Nanobody design against an Acetobacteraceae cupin

The target is a cupin from Acetobacteraceae. The site is a largely hydrophobic face of β-strands, bordered by loops and charged side chains.

Target sequence: MTSKTTATHHTVIDRAELRVTEWRLEPAAATGHHRHDFDYLVVPLTTGVLRAVAANGTTETPLTPGKPYFRKAGVEHDVINAGAAPLAFLEIELKDRPG

Starting nanobody (VHH) sequence: EVQLVESGGGLVQAGGFLRLSCELRGSPLGIIFNAWFRQAPGKEREFVAGMDRDGYKSEFVKGRFTISRDNAKSTVYLQMSSLKPEDTAIYFCARIFLLRGGSTRLAFAYWGRGTQVTVSS

This is the structural model for those sequences.
């Protein structure tokens, strides 16, 4: 019987226009189902594979340091470390329009 | 094209000091977050310090490493003091950009190539 491991995170900075969160996932750890209320940028800190499970299907995104990717608000999924090694990334949420 | 030019790394004795620089070449518009990361051999890249557009800082090596900037030179610095052998790593700067066009916005990040810091005991 396998216990589900929950992803860990901590806030790097949280300001009016942006929030930066560092996420760390042991193998098979998951963020839990969630919906993104803000546009966000993912900045990989490790090499690995994220599996996103959504109502319409499952996708896998490779993570490579130096290859960030951007997503629009409204994405709704559970995100799982599909690899065999610990995985980490920054999530940078864009809250407000810059002045 | 945006280019990040890192400098200031090198070999230093324990207890020493270094200042790393990360100069932006190209369009500087829309920078929203500046950060330093480090990666030791066989380890994960980890956050060291960051600063938002307003100058608010988040510094994880408390009391020893300080992020700063000079907007006139489009440069971000990492002042490193009381260096220890465990600080040995490649240090990377990352700068996060917000680009606006039409009815939408897009954010993206650029990494520097990294600069080696080696602290001998």
């Amino acid at each position: 019987m396998t216990s589900k491991t929950t992803a860990t995170h901590h806030t790097v900075i949280d300001r009016a226009e942006l929030r930066v969160t560092e996420w760390r996932l042991e193998p098979a750890a998951a963020t839990g189902h969630h919906r993104h209320d803000f546009d966000y940028l993912v900045v990989p800190l490790t090499t690995g594979v994220l599996r996103a499970v959504a109502a319409n299907g499952t996708t896998e995104t490779p993570l490579t340091p130096g290859k960030p990717y951007f997503r629009k608000a409204g994405v709704e999924h559970d995100v799982i470390n599909a690899g065999a090694a610990p995985l980490a990334f920054l999530e940078i949420e864009l809250k407000d329009r810059p002045g | 094209e945006v280019q990040l030019v890192e400098s200031g790394g090198g070999l230093v004795q324990a207890g020493g000091f270094l200042r790393l620089s990360c100069e932006l070449r190209g369009s500087p518009l829309g920078i929203i977050f500046n950060a330093w990361f480090r990666q030791a051999p066989g380890k994960e890249r980890e956050f060291v310090a960051g600063m938002d557009r307003d100058g608010y800082k988040s510094e994880f090596v408390k009391g020893r490493f300080t992020i700063s900037r000079d907007n006139a030179k489009s440069t971000v610095y990492l002042q490193m003091s009381s260096l220890k052998p465990e600080d040995t790593a490649i240090y990377f700067c990352a700068r996060i950009f917000l680009l606006r066009g039409g009815s939408t916005r897009l954010a993206f990040a650029y990494w520097g190539r990294g600069t080696q810091v080696t602290v001998s005991s």

Numbering runs sequentially along each chain and follows no antibody scheme. At the start, the binder's CDR1 and CDR2 lie against target Val12, Ile13 and Arg15, its CDR3 covers target Leu41, Pro68 and Phe70, and its framework reaches target Leu45 and Leu90. Each variant is made from and compared with the reference, the best design so far. All structures and effects here are computed predictions, untested by experiment.

Arg105Asp/Leu106Ile, in CDR3, is predicted to stabilize the complex and becomes the reference. Arg105 forms a salt bridge with target Asp39 and a hydrogen bond to the backbone of target Leu94, whereas Asp105 pairs with target Arg97 and rests against target Phe70. Position 106 gives up its own Phe70 contact. Elsewhere, binder Ile32 reaches target Leu41 and Ile92, and binder Asp54 pairs with target Arg15. The gain may come from this wider resettling and cannot be assigned to either change.

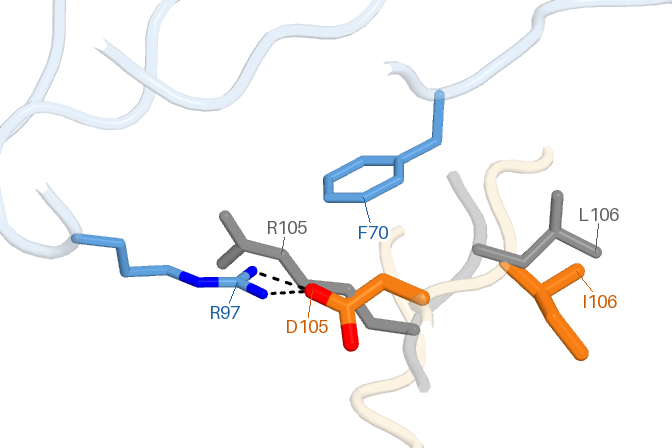
Arg105Asp/Leu106Ile near target Phe70 and Arg97, with the old binder laid onto the new pose, old side chains gray, new ones orange and target residues blue. Each close-up shows one of several predicted models, with close polar atoms joined by dashes; only those that persist from model to model count as bonds in the text.

Asp52Ser/Ala107Val has a strongly negative predicted effect, and no reliable binding pose emerges. In the reference, Asp52 of CDR2 pairs with target Arg15, and Ala107 of CDR3 fits against target Leu41, Pro68 and Tyr69. Losing the charge, crowding the alanine's site or both could be responsible.

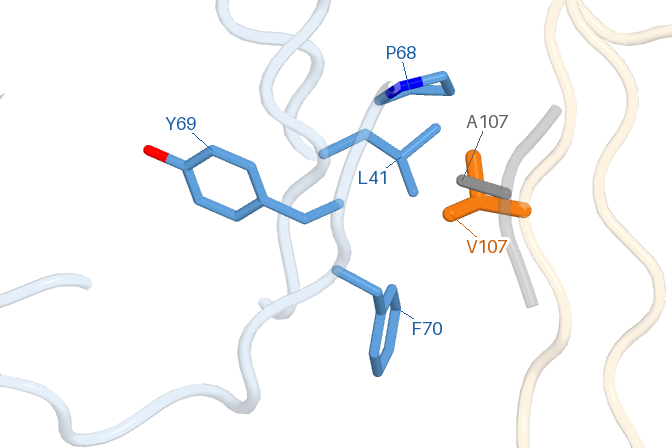
Ala107Val beside target Leu41, Pro68, Tyr69 and Phe70.

Asn34Thr/Arg100Val has a positive predicted effect, and both changes are carried forward. Arg100 in CDR3 lies close to target Arg97, so a neutral valine plausibly relieves repulsion, although it makes no lasting contact itself. Position 34 in CDR1 has no steady contact before or after, while neighboring Phe33 gains one with target Ile92. Either change may contribute.

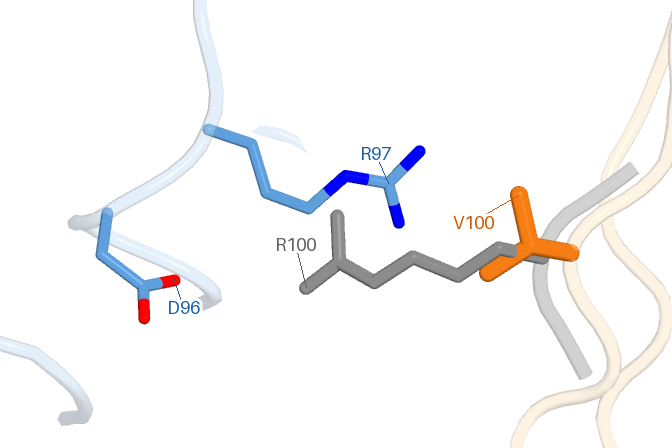
Arg100Val near target Asp96 and Arg97.

Tyr56Trp, in CDR2, is predicted to destabilize the complex and is dropped. Both rings lie against target Ile13 and Arg15, so the contacts do not explain why the larger one fares worse.

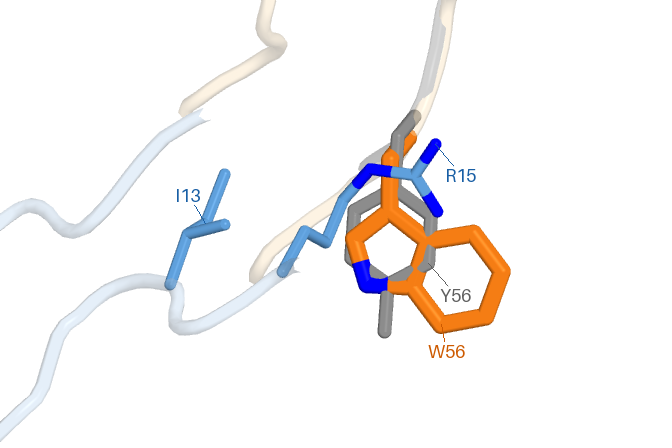
Tyr56Trp with target Ile13 and Arg15.

For Arg53Lys/Ile96Lys, the predicted effect is strongly negative, leaving the binder's placement uncertain. In the reference, Arg53 of CDR2 forms a salt bridge with target Asp96, and Ile96 of CDR3 touches target Val43. Lysine preserves the charge at 53 but brings one into hydrophobic surroundings at 96, which seems the likelier cost, though the two are not separated.

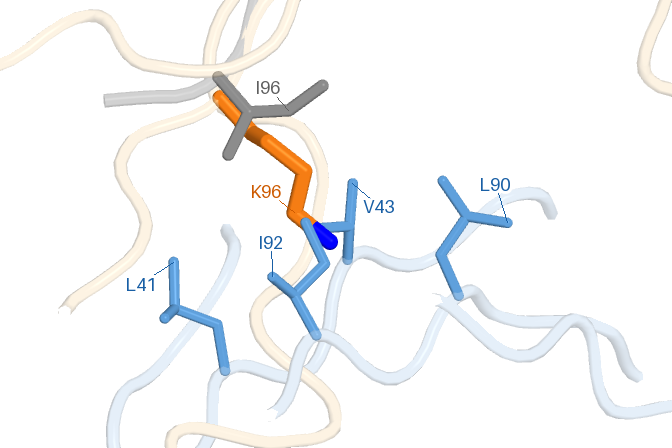
Ile96Lys among target Leu41, Val43, Leu90 and Ile92, with the variant laid onto the reference pose.

Ala107Pro is predicted to leave stability about the same, so the reference keeps alanine. Proline retains the contacts with target Leu41, Pro68 and Tyr69 and adds target Phe70, while binder Leu98 loses its contact with that ring. The gain and loss may cancel.

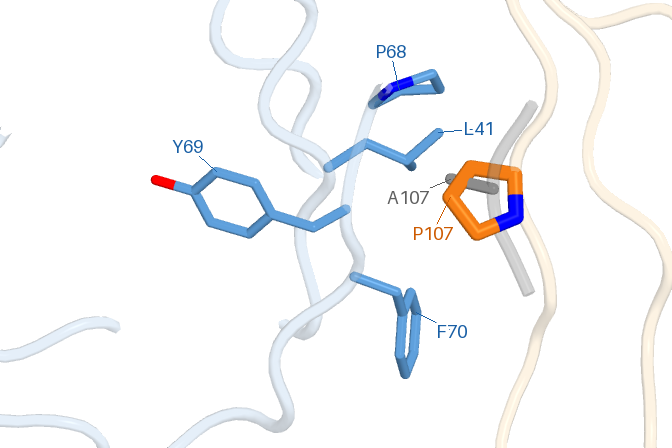
Ala107Pro against target Leu41, Pro68, Tyr69 and Phe70.

Leu98Ile/Ala107Thr, in CDR3, is predicted to destabilize the complex greatly. Leu98 sits against target Leu41 and Phe70, but Ile98 only grazes target Leu94 and Arg97. Thr107 loses target Tyr69, and binder Asp105 loses target Phe70. Both new side chains branch close to the backbone, which may keep the loop from lying snugly on this patch.

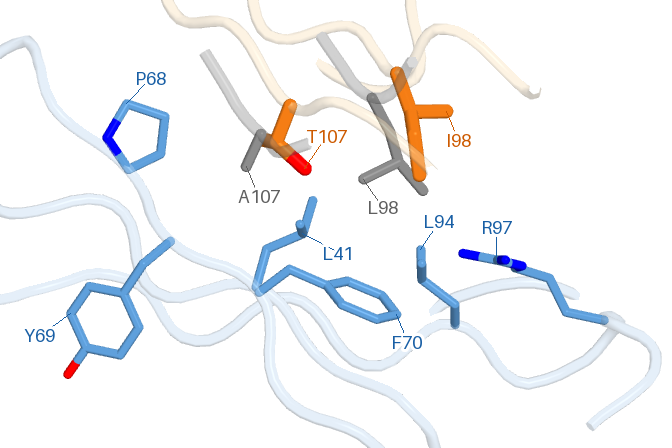
Leu98Ile/Ala107Thr with target Leu41, Pro68, Tyr69, Phe70, Leu94 and Arg97.

Ile96Leu has a large negative predicted effect. Leucine still meets target Val43, but binder Ile32 loses target Ile92 and binder Phe33 loses target Leu90. Since the two side chains are isomers, shape appears to matter here, perhaps through the seating of CDR1.

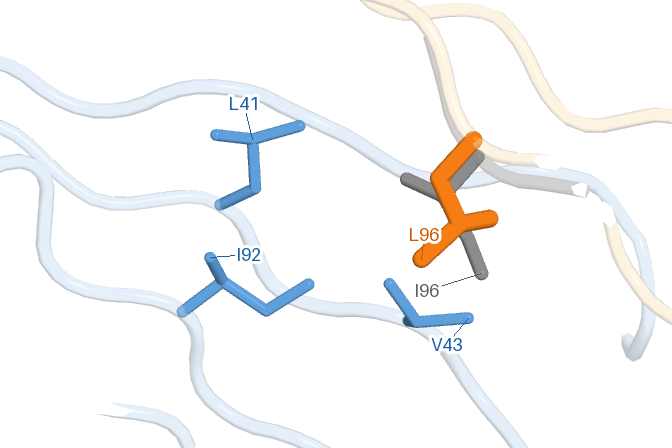
Ile96Leu near target Leu41, Val43 and Ile92.

With Asp105Tyr/Phe108Ser, in CDR3, the predicted effect is roughly neutral and the reference stands. Tyr105 trades the salt bridge to target Arg97 for contact with target Tyr69, keeping Phe70, while either residue at 108 only brushes target Pro68. Binder Val100 gains target Phe70 and Arg97, but binder Ile32 and Ala107 lose target Leu41, and Ala107 also loses Tyr69. Packing seems to be redistributed without net benefit.

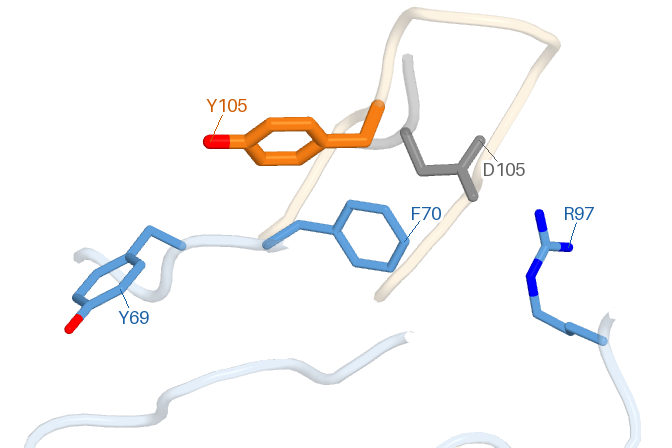
Asp105Tyr beside target Tyr69, Phe70 and Arg97.

Tyr56Glu/Ser58Ala, in CDR2, is predicted to destabilize the complex severely. Glu56 loses the tyrosine's contact with target Ile13 and touches target Arg15 without forming a salt bridge. Ala58 stays against target Val12 and Ile13 but lacks the hydroxyl that bonds to the Val12 backbone. Either loss could matter, and binder Phe33 also parts from target Leu90.

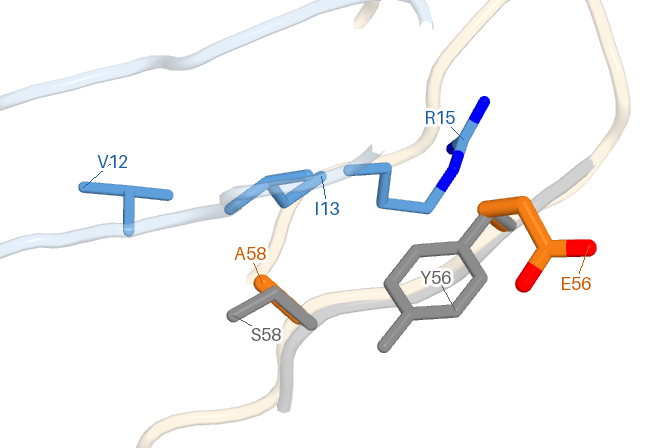
Tyr56Glu/Ser58Ala with target Val12, Ile13 and Arg15.

The predicted effect of Leu98Lys/Asp105Met is negative. Lys98 leaves target Leu41 and Phe70 for salt bridges with target Glu17 and Asp96, and Met105 exchanges target Phe70 and Arg97 for Asp39 and Leu94. CDR1 shifts too, with Ile32 moving off target Leu41 and Ile92. The new charge pairs apparently do not repay the lost hydrophobic packing.

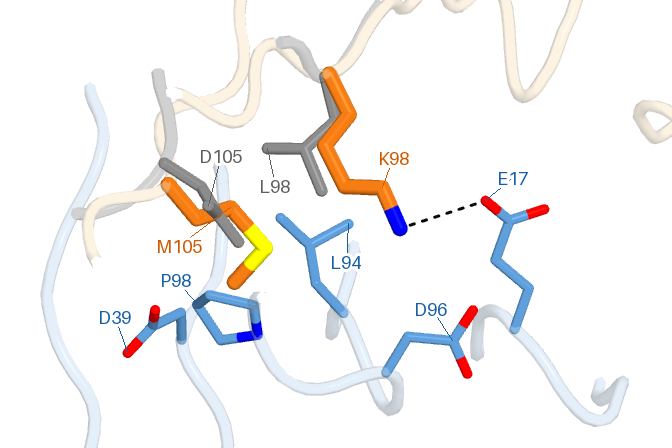
Leu98Lys/Asp105Met near target Glu17, Asp39, Leu94 and Asp96, with the old binder laid onto the new pose.

Ser58Tyr/Ala109Met is predicted to be strongly destabilizing and yields no well-defined pose. Tyrosine puts a bulky ring where the small serine bonds to the backbone of target Val12, and methionine lengthens a CDR3 side chain resting on target Pro68. Crowding at either position is possible.

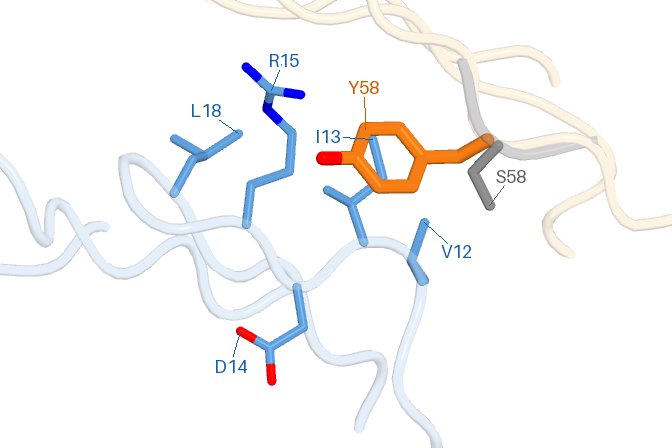
Ser58Tyr near target Val12, Ile13, Asp14, Arg15 and Leu18, with the variant laid onto the reference pose.

Phe33Gln, in CDR1, has a strongly negative predicted effect, and the binder can no longer be placed with confidence. The reference's phenyl ring spans target Ile13, Val20, Leu90 and Ile92. A polar amide is probably a poor partner for these aliphatic side chains.

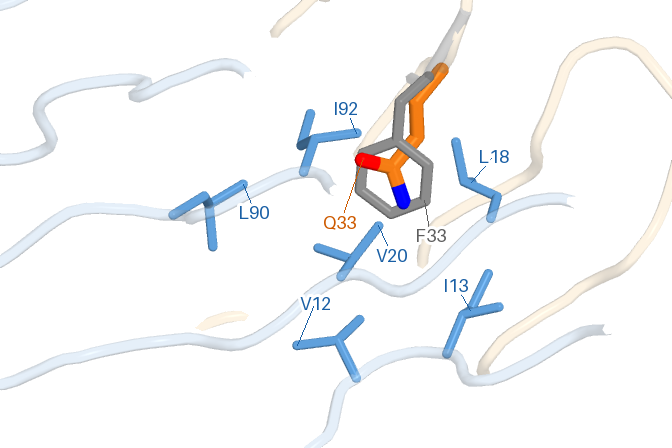
Phe33Gln among target Val12, Ile13, Leu18, Val20, Leu90 and Ile92, with the variant laid onto the reference pose.

Ile32Met/Ser58Thr is predicted to destabilize the complex greatly. Met32 in CDR1 keeps target Leu41 and Ile92 and adds Leu94, while Thr58 keeps its packing but loses the hydrogen bond to target Val12. In the framework, Phe47 gains target Glu22 and Leu90, and Phe60 leaves target His10. The missing bond may outweigh the added contacts, though methionine could share the cost.

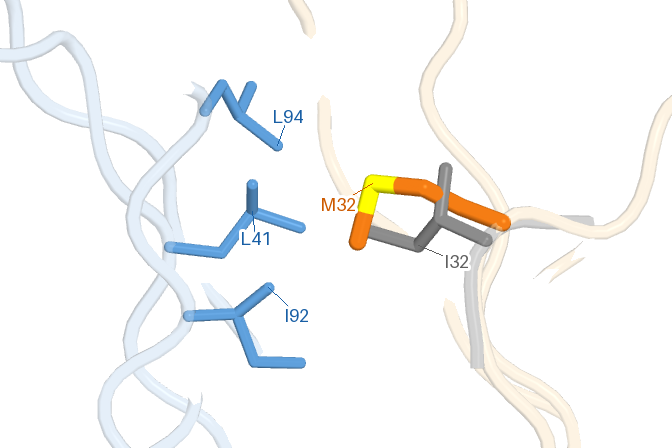
Ile32Met against target Leu41, Ile92 and Leu94.

Ala109Val, in CDR3, is predicted to stabilize the complex and joins the reference. Valine keeps the contact with target Pro68 and extends to target Gly66, suggesting that a little more hydrophobic bulk suits this loop. Binder Phe33 also shifts, gaining target Val12 and releasing Leu90 and Ile92.

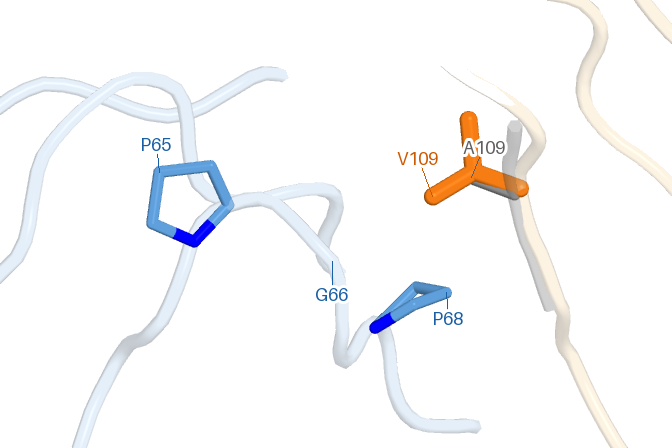
Ala109Val beside target Pro65, Gly66 and Pro68.

For Ile32Thr, the predicted effect is strongly negative, with no dependable pose. Isoleucine lies against target Leu41 and Ile92, and the smaller, polar threonine probably covers them poorly.

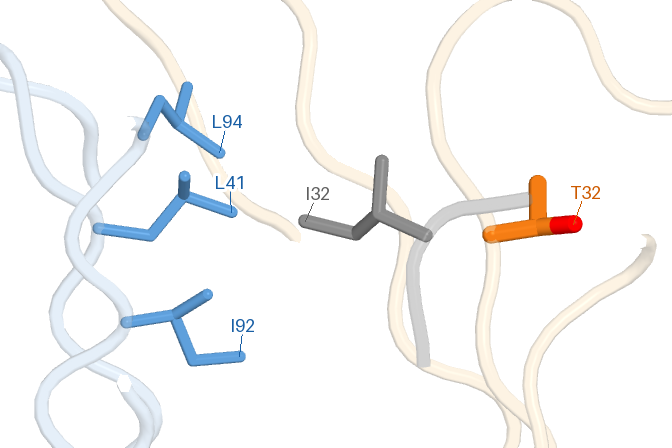
Ile32Thr near target Leu41, Ile92 and Leu94, with the variant laid onto the reference pose.

The best design overall carries Asn34Thr/Arg100Val/Arg105Asp/Leu106Ile/Ala109Val. It is predicted to form a much more stable complex than the starting nanobody, with a confidently modelled interface.

Final sequence: EVQLVESGGGLVQAGGFLRLSCELRGSPLGIIFTAWFRQAPGKEREFVAGMDRDGYKSEFVKGRFTISRDNAKSTVYLQMSSLKPEDTAIYFCARIFLLVGGSTDIAFVYWGRGTQVTVSS

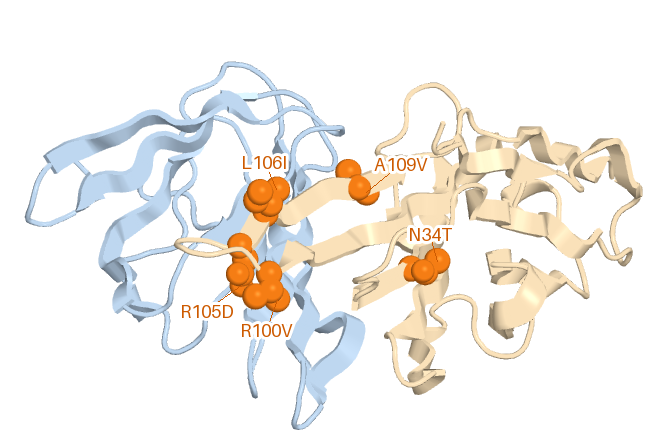
The whole final complex, with the target pale blue, the binder pale orange and side chains that differ from the start as orange spheres.

The predictions favor a binder that covers the hydrophobic strands with well-fitted nonpolar side chains. Single changes support Ile32, Phe33 and Ile96, and paired changes suggest Leu98. In CDR2, tyrosine is preferred to tryptophan at 56, and paired changes point to keeping an acid at 52 for target Arg15 and a serine at 58 for the backbone of target Val12. In CDR3, the favored designs have valine at 109, a compact residue such as alanine at 107 and, less certainly, a residue at 105 that reaches target Phe70 and no positive charge near target Arg97. The predictions disfavor polar side chains on the hydrophobic face, salt bridges gained at the expense of packing, and even a swap to leucine at binder position 96.